Side-chain substitutions in an antibody Fv designed against a MerR family regulator

The target is a MerR family transcriptional regulator from Porphyromonadaceae, or possibly one domain of it: MARRLFHRIKEVAHQLGEPVSTIRYWESVFPQISPQTTPKGVRQYTEKDIETFRAIRYLLREKGMTIEGAISQLNIKKTSLELRSDTLCQLRQIRHQLQALREALD

The starting binder is an antibody Fv with heavy and light variable domains: VH: QVQLVESGGGLVQPGGSLRLSCAASGLSLSNVILNWVRQAPGKGLEWVSVILKGDDTYYADSVKGRFTISRHNSKNTLYLEMNSLRPEDTAVYYCARHPTGTQVGMGVWGQGTTVTVSS VL: DIQLTQSPSSLSASVGDRVTITCQASQDDTYVFNWYQQKPGKAPKLLIYDRSNLDTGVPSRFSASGSGTDFTFTISSLQPEDIATYYCQHNYFGDDLIETFGGGTKVEIK

In silico complex, binder last:
Amino acid sequence: MARRLFHRIKEVAHQLGEPVSTIRYWESVFPQISPQTTPKGVRQYTEKDIETFRAIRYLLREKGMTIEGAISQLNIKKTSLELRSDTLCQLRQIRHQLQALREALD
Amino acid sequence: QVQLVESGGGLVQPGGSLRLSCAASGLSLSNVILNWVRQAPGKGLEWVSVILKGDDTYYADSVKGRFTISRHNSKNTLYLEMNSLRPEDTAVYYCARHPTGTQVGMGVWGQGTTVTVSS
Amino acid sequence: DIQLTQSPSSLSASVGDRVTITCQASQDDTYVFNWYQQKPGKAPKLLIYDRSNLDTGVPSRFSASGSGTDFTFTISSLQPEDIATYYCQHNYFGDDLIETFGGGTKVEIK
């Protein structure tokens, strides 16, 4: 694999510009974060985990939200992405049907 | 009924050791944030230690290196091992649990156990 | 050093009065901020968590607000059962996680 799949806590903290203690605490209070653990007990963070931490950092530090508010906002954002994906799928299906009809008229 | 019950307090001489326990009934101590908080006679609340969901631990400067927080999931019990005790460690010790879900803060408290350190 | 300065240390008010307690954090990193009530001989009870949220079953006469370093707790109409000591509490995130309580405010009825 040309890109790294997993990151360790110090790398996550460095990328976010946050102390390790902050990352550990956010992991404990945000249900959206559930990192994998190696058999030796070392936590491993995916790129998705890091993006979730970036969103958390933005909501708490830049938008000034409470923890409960940030958790709620993350749930709204997930729902919005799911609705957008469904719409794109429907548009692709319509395009496919129109293309098939056009070809049949030839 | 949900309950936290501390035990293991008592009278101990300076330099001594003591192990406090916090047993839970009607609620789980697994995968939650747990705290020890103490209160000296006639004084305010003082945070002592926390153990996070992933078992990361943090301590107040006044107890760092002397106290150890730990959790035993199968016994549903939180512990505080206290070594090199000093008279200023004399207090009522409470265990406290964050509620599950989106709430933060210490929503469930025990009744406390008294530790007295004197010669 | 991490400090949480709570004012006043005590107050005395009449039933029905508005009571205000303030806490000032030494640093602007206090997005986790809670308020507790403690009656004599009892364990503390969480009243307000996460800056302004009432815990379950807490009367609406209790409220709190604040941001940055300045936080305020209010009892809109003091009742006899509100005689207690009140504590603010916050988390600080540096090399370690540190939790800190304010010094407490003893509320009495005149």

The site is largely helical. Target residues S21 to V29 face both antibody chains, R43 meets CDR-H2, and the stretch from L60 to I71 mainly faces CDR-L1 and CDR-L2. Binder residues are labelled heavy or light throughout, and unlabelled residues belong to the target. Numbering runs sequentially along each chain and follows no antibody scheme.

All structures and effects of substitutions are inferred from computational predictions, and none is measured. Each variant is built on the best design so far, called the template, and compared with it.

The first variant changes V to A at heavy position 104 and Y to G at light position 31. The valine rests against V29 and I67, while the tyrosine hydrogen-bonds to W26 and lies against L60 and I67. The predicted interaction suffers greatly. No reliable bound arrangement emerges, plausibly because both substitutions strip material from a hydrophobic patch around I67.

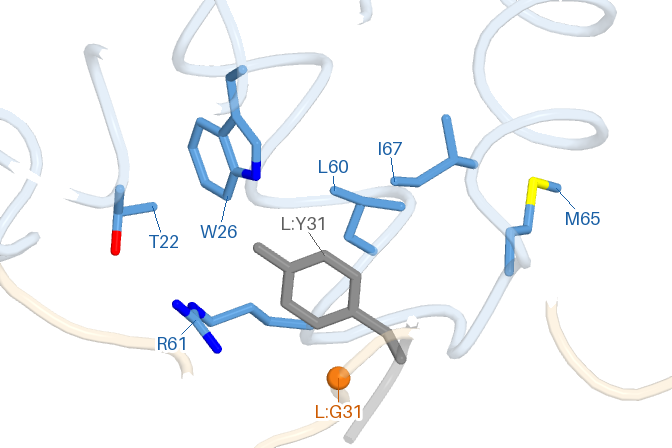
Light Y31G is overlaid on the template's pose near W26, L60 and I67, with the old side chain in gray, the new in orange and target residues in blue. The close-ups each come from a single predicted structure, whose polar contacts are dashed; only those that persist from model to model count as bonds in the text.

The next variant changes D to E at heavy position 56 and F to E at light position 93. The aspartate forms salt bridges with R24 and R43, and the phenylalanine covers T22 and Y25. Swapped into the template, the pair severely impairs predicted binding. The complex cannot be modelled with confidence. A charge may be ill suited to the aromatic contact, or the longer acid may fit the arginines poorly.

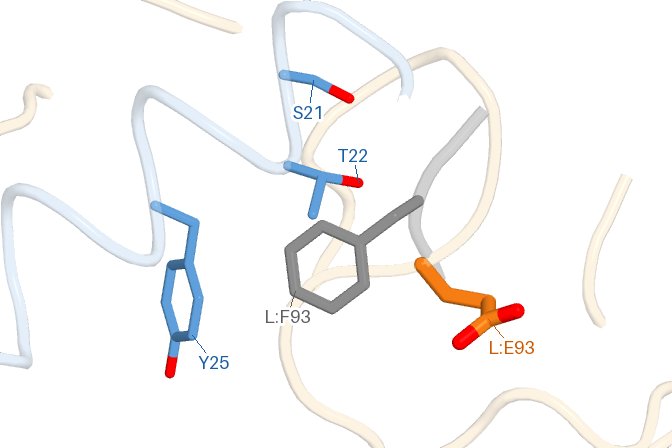
Light F93E is overlaid on the template's pose beside S21, T22 and Y25.

L to V at heavy position 52 is paired with G to A at light position 94. The leucine contacts R24 and Y25, and the glycine backbone hydrogen-bonds to S21. This variant is expected to bind far less strongly. Its placement on the target is uncertain; valine may lack the necessary reach, or CDR-L3 may need the backbone freedom of glycine.

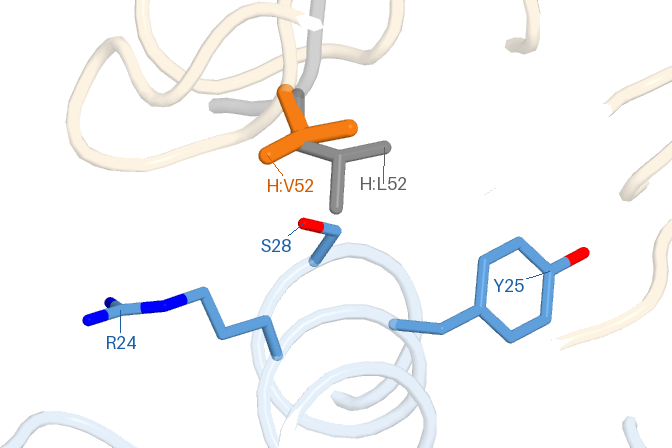
Heavy L52V is shown with R24, Y25 and S28.

S to K at light position 52 replaces a CDR-L2 residue that has no consistent target contact. According to the prediction, the variant binds better than the template, and it becomes the new template. The lysine only grazes T66, which hardly explains the gain. Its charge might offset the acidity around light D50 and target E68.

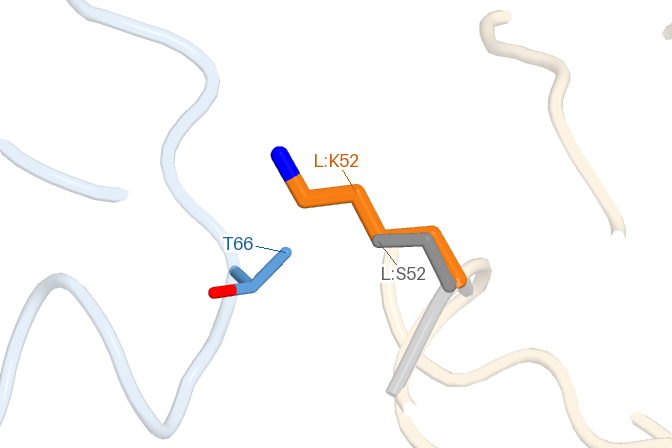
Light S52K is shown with T66.

I to L at heavy position 33 accompanies D to Y at heavy position 55. The isoleucine sits against Y25 and S28, and the aspartate just reaches R43. Predicted affinity declines. The leucine keeps those contacts and adds V29, whereas the tyrosine finds no steady partner. Removing an acid near R43, or altering the branching at heavy position 33, may outweigh the added packing.

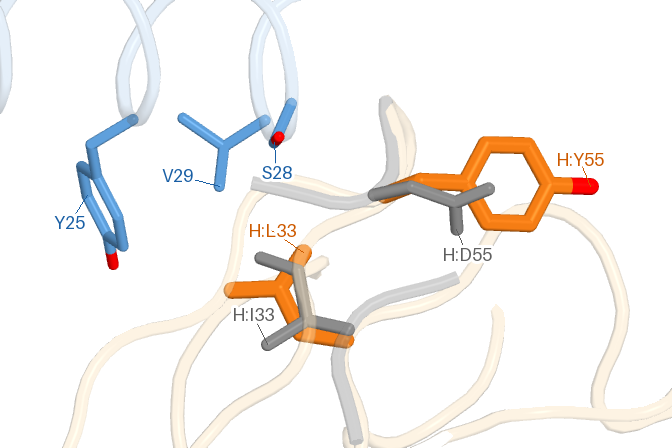
Heavy I33L and heavy D55Y are shown with Y25, S28 and V29.

Another variant changes S to A at heavy position 30, which has no regular target contact, and V to I at light position 32, which contacts Y25. The modelled interaction is essentially unaffected, and the template is retained. The alanine stays out of contact and the isoleucine still meets Y25, so its extra carbon appears to add little.

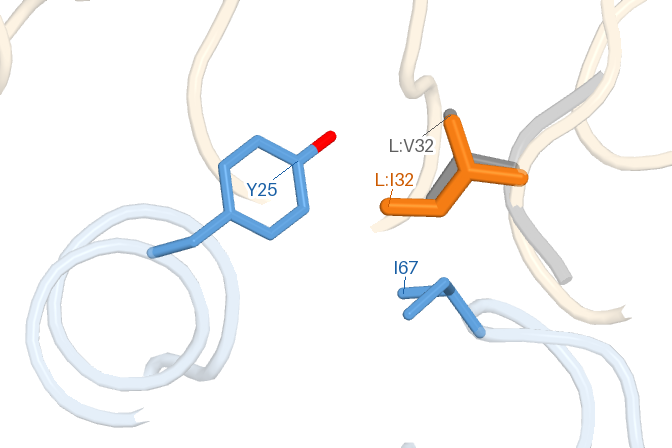
Light V32I is shown with Y25 and I67.

G to F at heavy position 54 is combined with Q to A at heavy position 103. The glycine backbone hydrogen-bonds to R43, and the glutamine has no lasting contact. Introduced into the template, these substitutions boost predicted binding, and both are carried forward. In place of the hydrogen bond, the phenylalanine lies against E27, P35 and R43, while the alanine remains unengaged. Elsewhere, light Y49 gains packing against E68, and heavy D56 comes close to the like-charged E27. The surface covered by the new ring is a likely source of the gain, although neither substitution is tested alone.

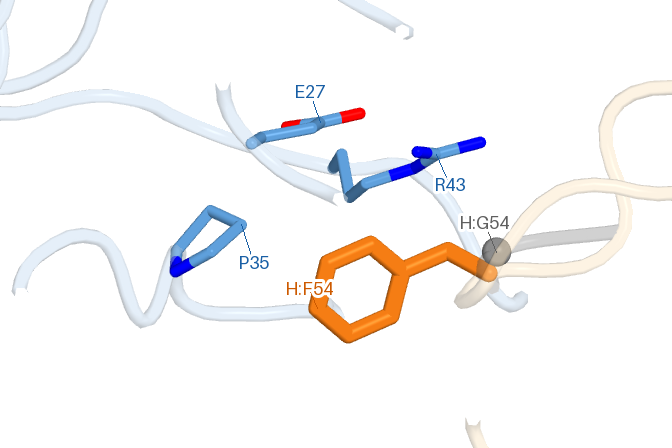
Heavy G54F is shown with E27, P35 and R43.

R to V at light position 51 comes with L to V at light position 97. The arginine hydrogen-bonds to the backbone of G64 and M65, and the leucine brushes S21 and Y25. The variant is predicted to bind much less strongly. No dependable complex is obtained. A valine side chain cannot donate hydrogen bonds to the target loop, which may account for part of the loss.

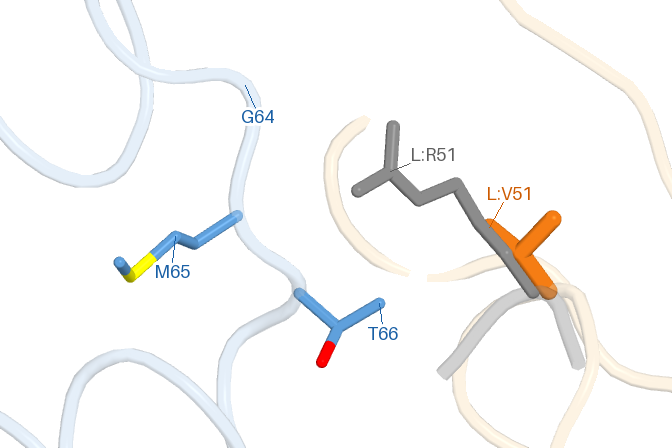
Light R51V is shown with G64, M65 and T66.

The next substitutions are D to S at heavy position 56, the salt-bridge partner of R24 and R43, and N to D at light position 53, which hydrogen-bonds to E68. By the prediction, this variant binds far worse than the template. The serine makes only glancing contact with R24, as does the aspartate with E68. Contacts also shift elsewhere: heavy F54 loses P35, and light Y31 gives up W26 and I67 for a hydrogen bond to R61. The lost salt bridges and the placement of an acid beside E68 could both contribute.

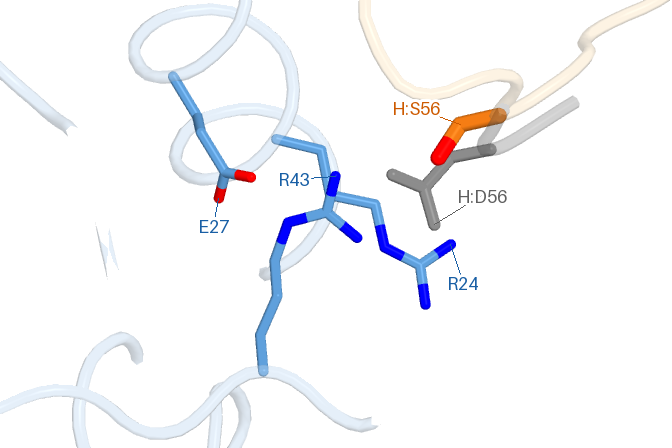
Heavy D56S is shown with R24, E27 and R43.

D to Y at light position 50 is tested with G to F at light position 94. The aspartate lies against T66 and I67 and hydrogen-bonds to the backbone of I67 and E68, despite the nearby E68 charge. The glycine backbone bonds to S21. The computed interaction suffers heavily, leaving no well-defined binding mode. A small carboxylate is well suited to exposed backbone amides at the start of a helix, a role tyrosine probably cannot fill. Replacing the glycine may again be costly too.

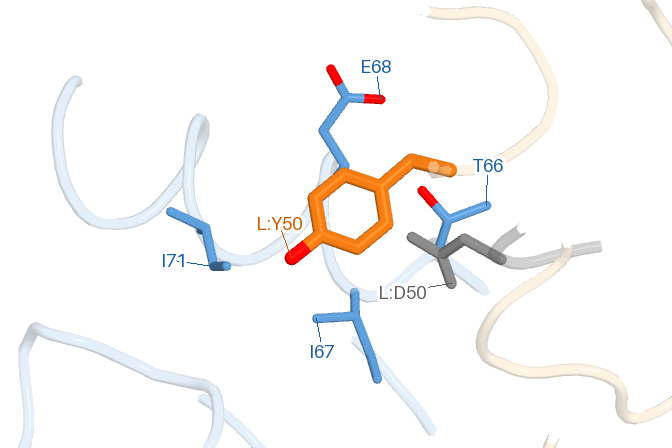
Light D50Y is shown with T66, I67, E68 and I71.

Y to R at light position 49, in the framework, is joined by F to W at light position 93. The tyrosine hydrogen-bonds to E68 and rests against it, and the phenylalanine covers T22 and Y25. Placed in the template, the pair impairs predicted binding. The arginine nevertheless forms a salt bridge with E68, and the tryptophan keeps the old ring's partners. Light Y31, however, exchanges W26 for R61, and light K52 loses T66. The new side chains may unsettle the wider fit by more than a salt bridge can repay.

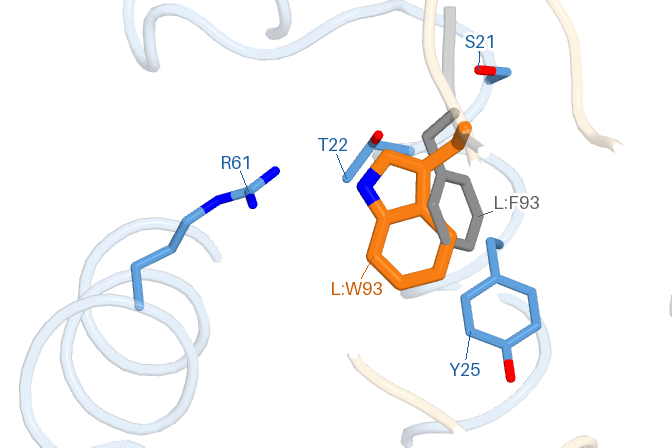
Light F93W is shown with S21, T22, Y25 and R61.

V to I at heavy position 104 enlarges a CDR-H3 residue that contacts I67. The variant is expected to bind about as strongly, so the template stands. The isoleucine also meets I67, and light K52 loses its contact with T66. There seems to be room for the extra carbon but no reward for it.

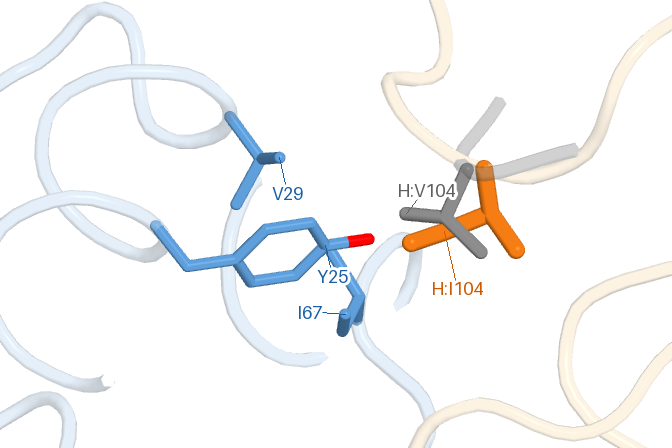
Heavy V104I is shown with Y25, V29 and I67.

K to Y at heavy position 53 is paired with F to Y at light position 93. The lysine engages S28 through packing and a backbone hydrogen bond, and the phenylalanine lies on T22 and Y25. The prediction has this variant binding far worse than the template. Without a trustworthy complex, the cause is unresolved. A ring may crowd S28, or the added hydroxyl at light position 93 may be poorly accommodated.

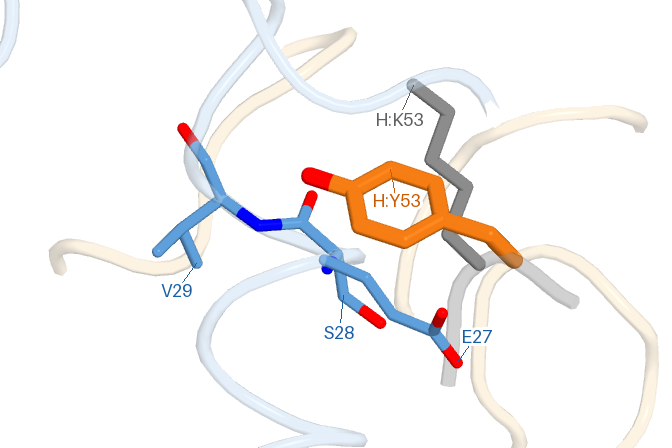
Heavy K53Y is overlaid on the template's pose near E27, S28 and V29.

R to V at light position 51 is then made alone, replacing the side chain that bonds to the G64 and M65 backbone. Computed affinity falls below that of the template. The valine makes no persistent contact, which supports a role for the arginine in holding this loop. The decline is smaller than when light L97V is also present, suggesting that the leucine matters in that combination despite its marginal contacts.

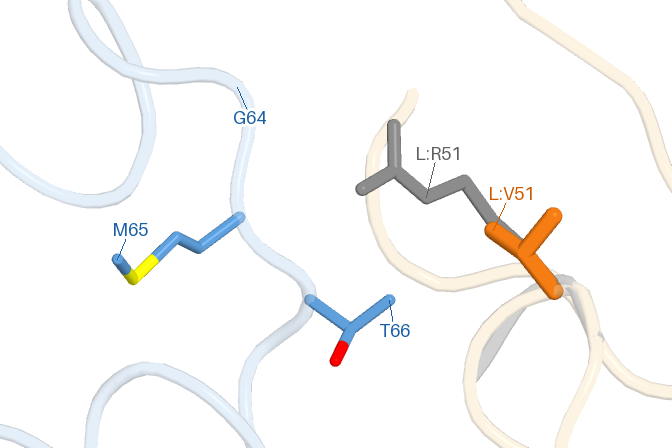
Light R51V is shown beside G64, M65 and T66.

H to G at heavy position 98 is combined with N to S at light position 53. The histidine skims Y25 and V29, and the asparagine hydrogen-bonds to E68. The predicted interaction benefits, and this variant becomes the template. The glycine has no stable contact and the serine only brushes E68, so the asparagine's hydrogen bond appears dispensable. Light F93 gains contact with S21, and the charge of light D50 no longer sits close to that of E68. Reduced repulsion or a more adaptable CDR-H3 could be responsible, but the two substitutions cannot be separated.

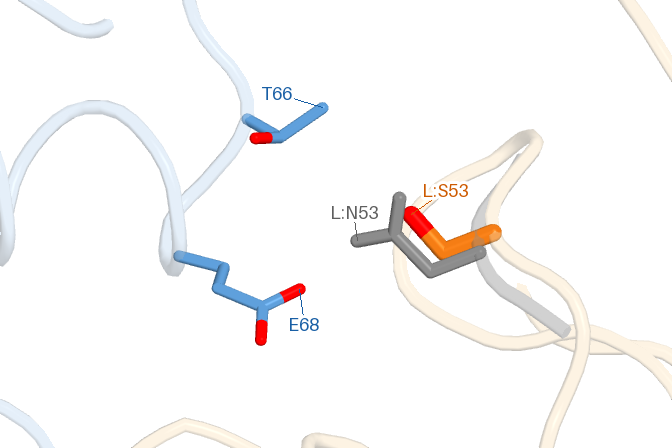
Light N53S is shown with T66 and E68.

N to Y at light position 91 replaces a residue that by now makes only slight contact with Y25. Swapped into the template, it leaves predicted binding about the same and is not kept. The tyrosine does settle against Y25, so an added aromatic contact need not bring an advantage.

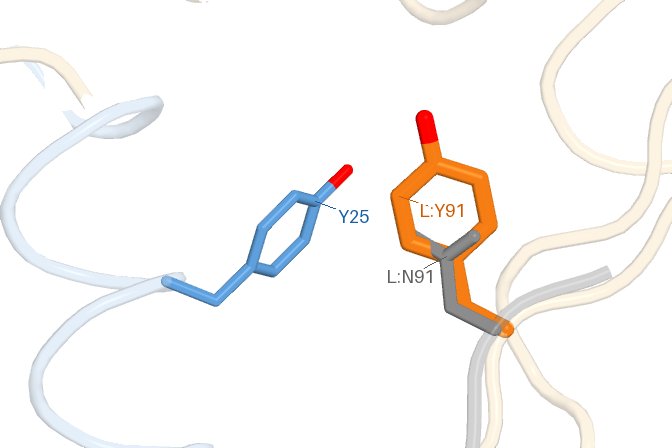
Light N91Y is shown with Y25.

L to Y at heavy position 52 accompanies N to S at light position 91. The leucine rests on R24, and the asparagine grazes Y25. The variant is expected to bind far less strongly. The tyrosine contacts R24 and Y25, while the serine has no steady partner. Heavy Y58 gains a hydrogen bond to R24, but light Y31 loses L60. These contacts do not readily explain so large a decline, although the bulkier ring may shift the Fv on the site.

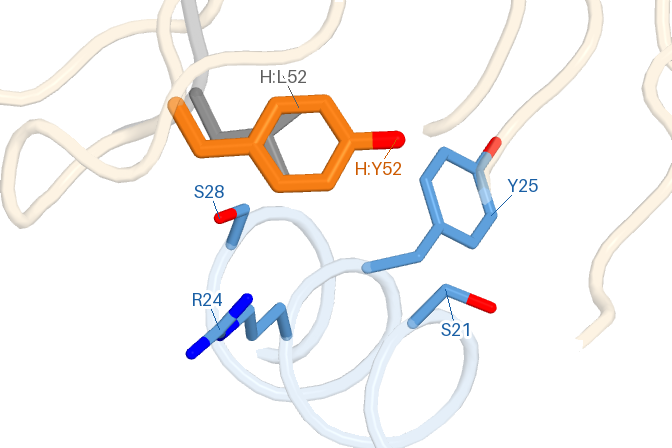
Heavy L52Y is shown with S21, R24, Y25 and S28.

The best design overall carries heavy G54F, H98G and Q103A together with light S52K and N53S. It has a confidently modelled interface and is predicted to bind far better than the starting Fv: VH: QVQLVESGGGLVQPGGSLRLSCAASGLSLSNVILNWVRQAPGKGLEWVSVILKFDDTYYADSVKGRFTISRHNSKNTLYLEMNSLRPEDTAVYYCARGPTGTAVGMGVWGQGTTVTVSS VL: DIQLTQSPSSLSASVGDRVTITCQASQDDTYVFNWYQQKPGKAPKLLIYDRKSLDTGVPSRFSASGSGTDFTFTISSLQPEDIATYYCQHNYFGDDLIETFGGGTKVEIK

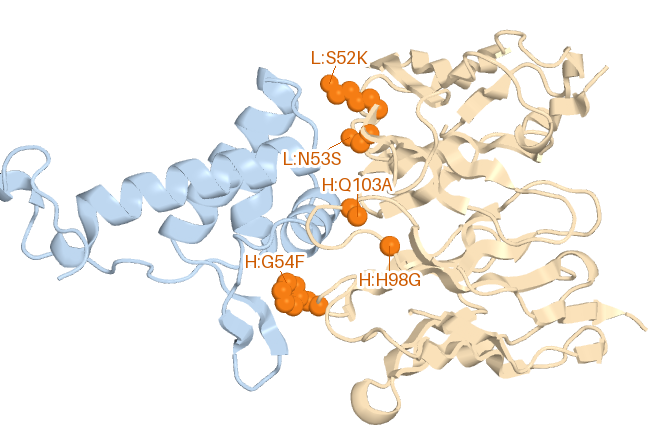
The whole final complex is shown with the target in pale blue, the binder in pale orange and the side chains that differ from the start as orange spheres.

Taken together, the predictions favor a binder that covers the target's nonpolar surfaces and matches the polar groups around them, although most positions are judged only from paired substitutions. Light Y31 supplies an aromatic ring at W26, L60 and I67, and heavy position 104 meets I67 with either valine or isoleucine. Around Y25, the favored residues are heavy I33, valine or isoleucine at light position 32, and light F93 followed by glycine at light position 94. CDR-H2 does best with heavy L52 at R24, heavy K53 at S28, heavy F54 reaching P35, and heavy D56 bridging R24 and R43. In CDR-L2, light D50 and light R51 provide hydrogen bonds to the target backbone, with lysine favored at light position 52 and neutral polar side chains facing E68.

The predictions disfavor trimming the hydrophobic contacts at I67, removing the side chains that bond to the target backbone, and adding another acid beside E68. Every variant that replaces heavy L52, heavy D56, light F93 or light G94 is also predicted to bind less well, even when the substitution is conservative.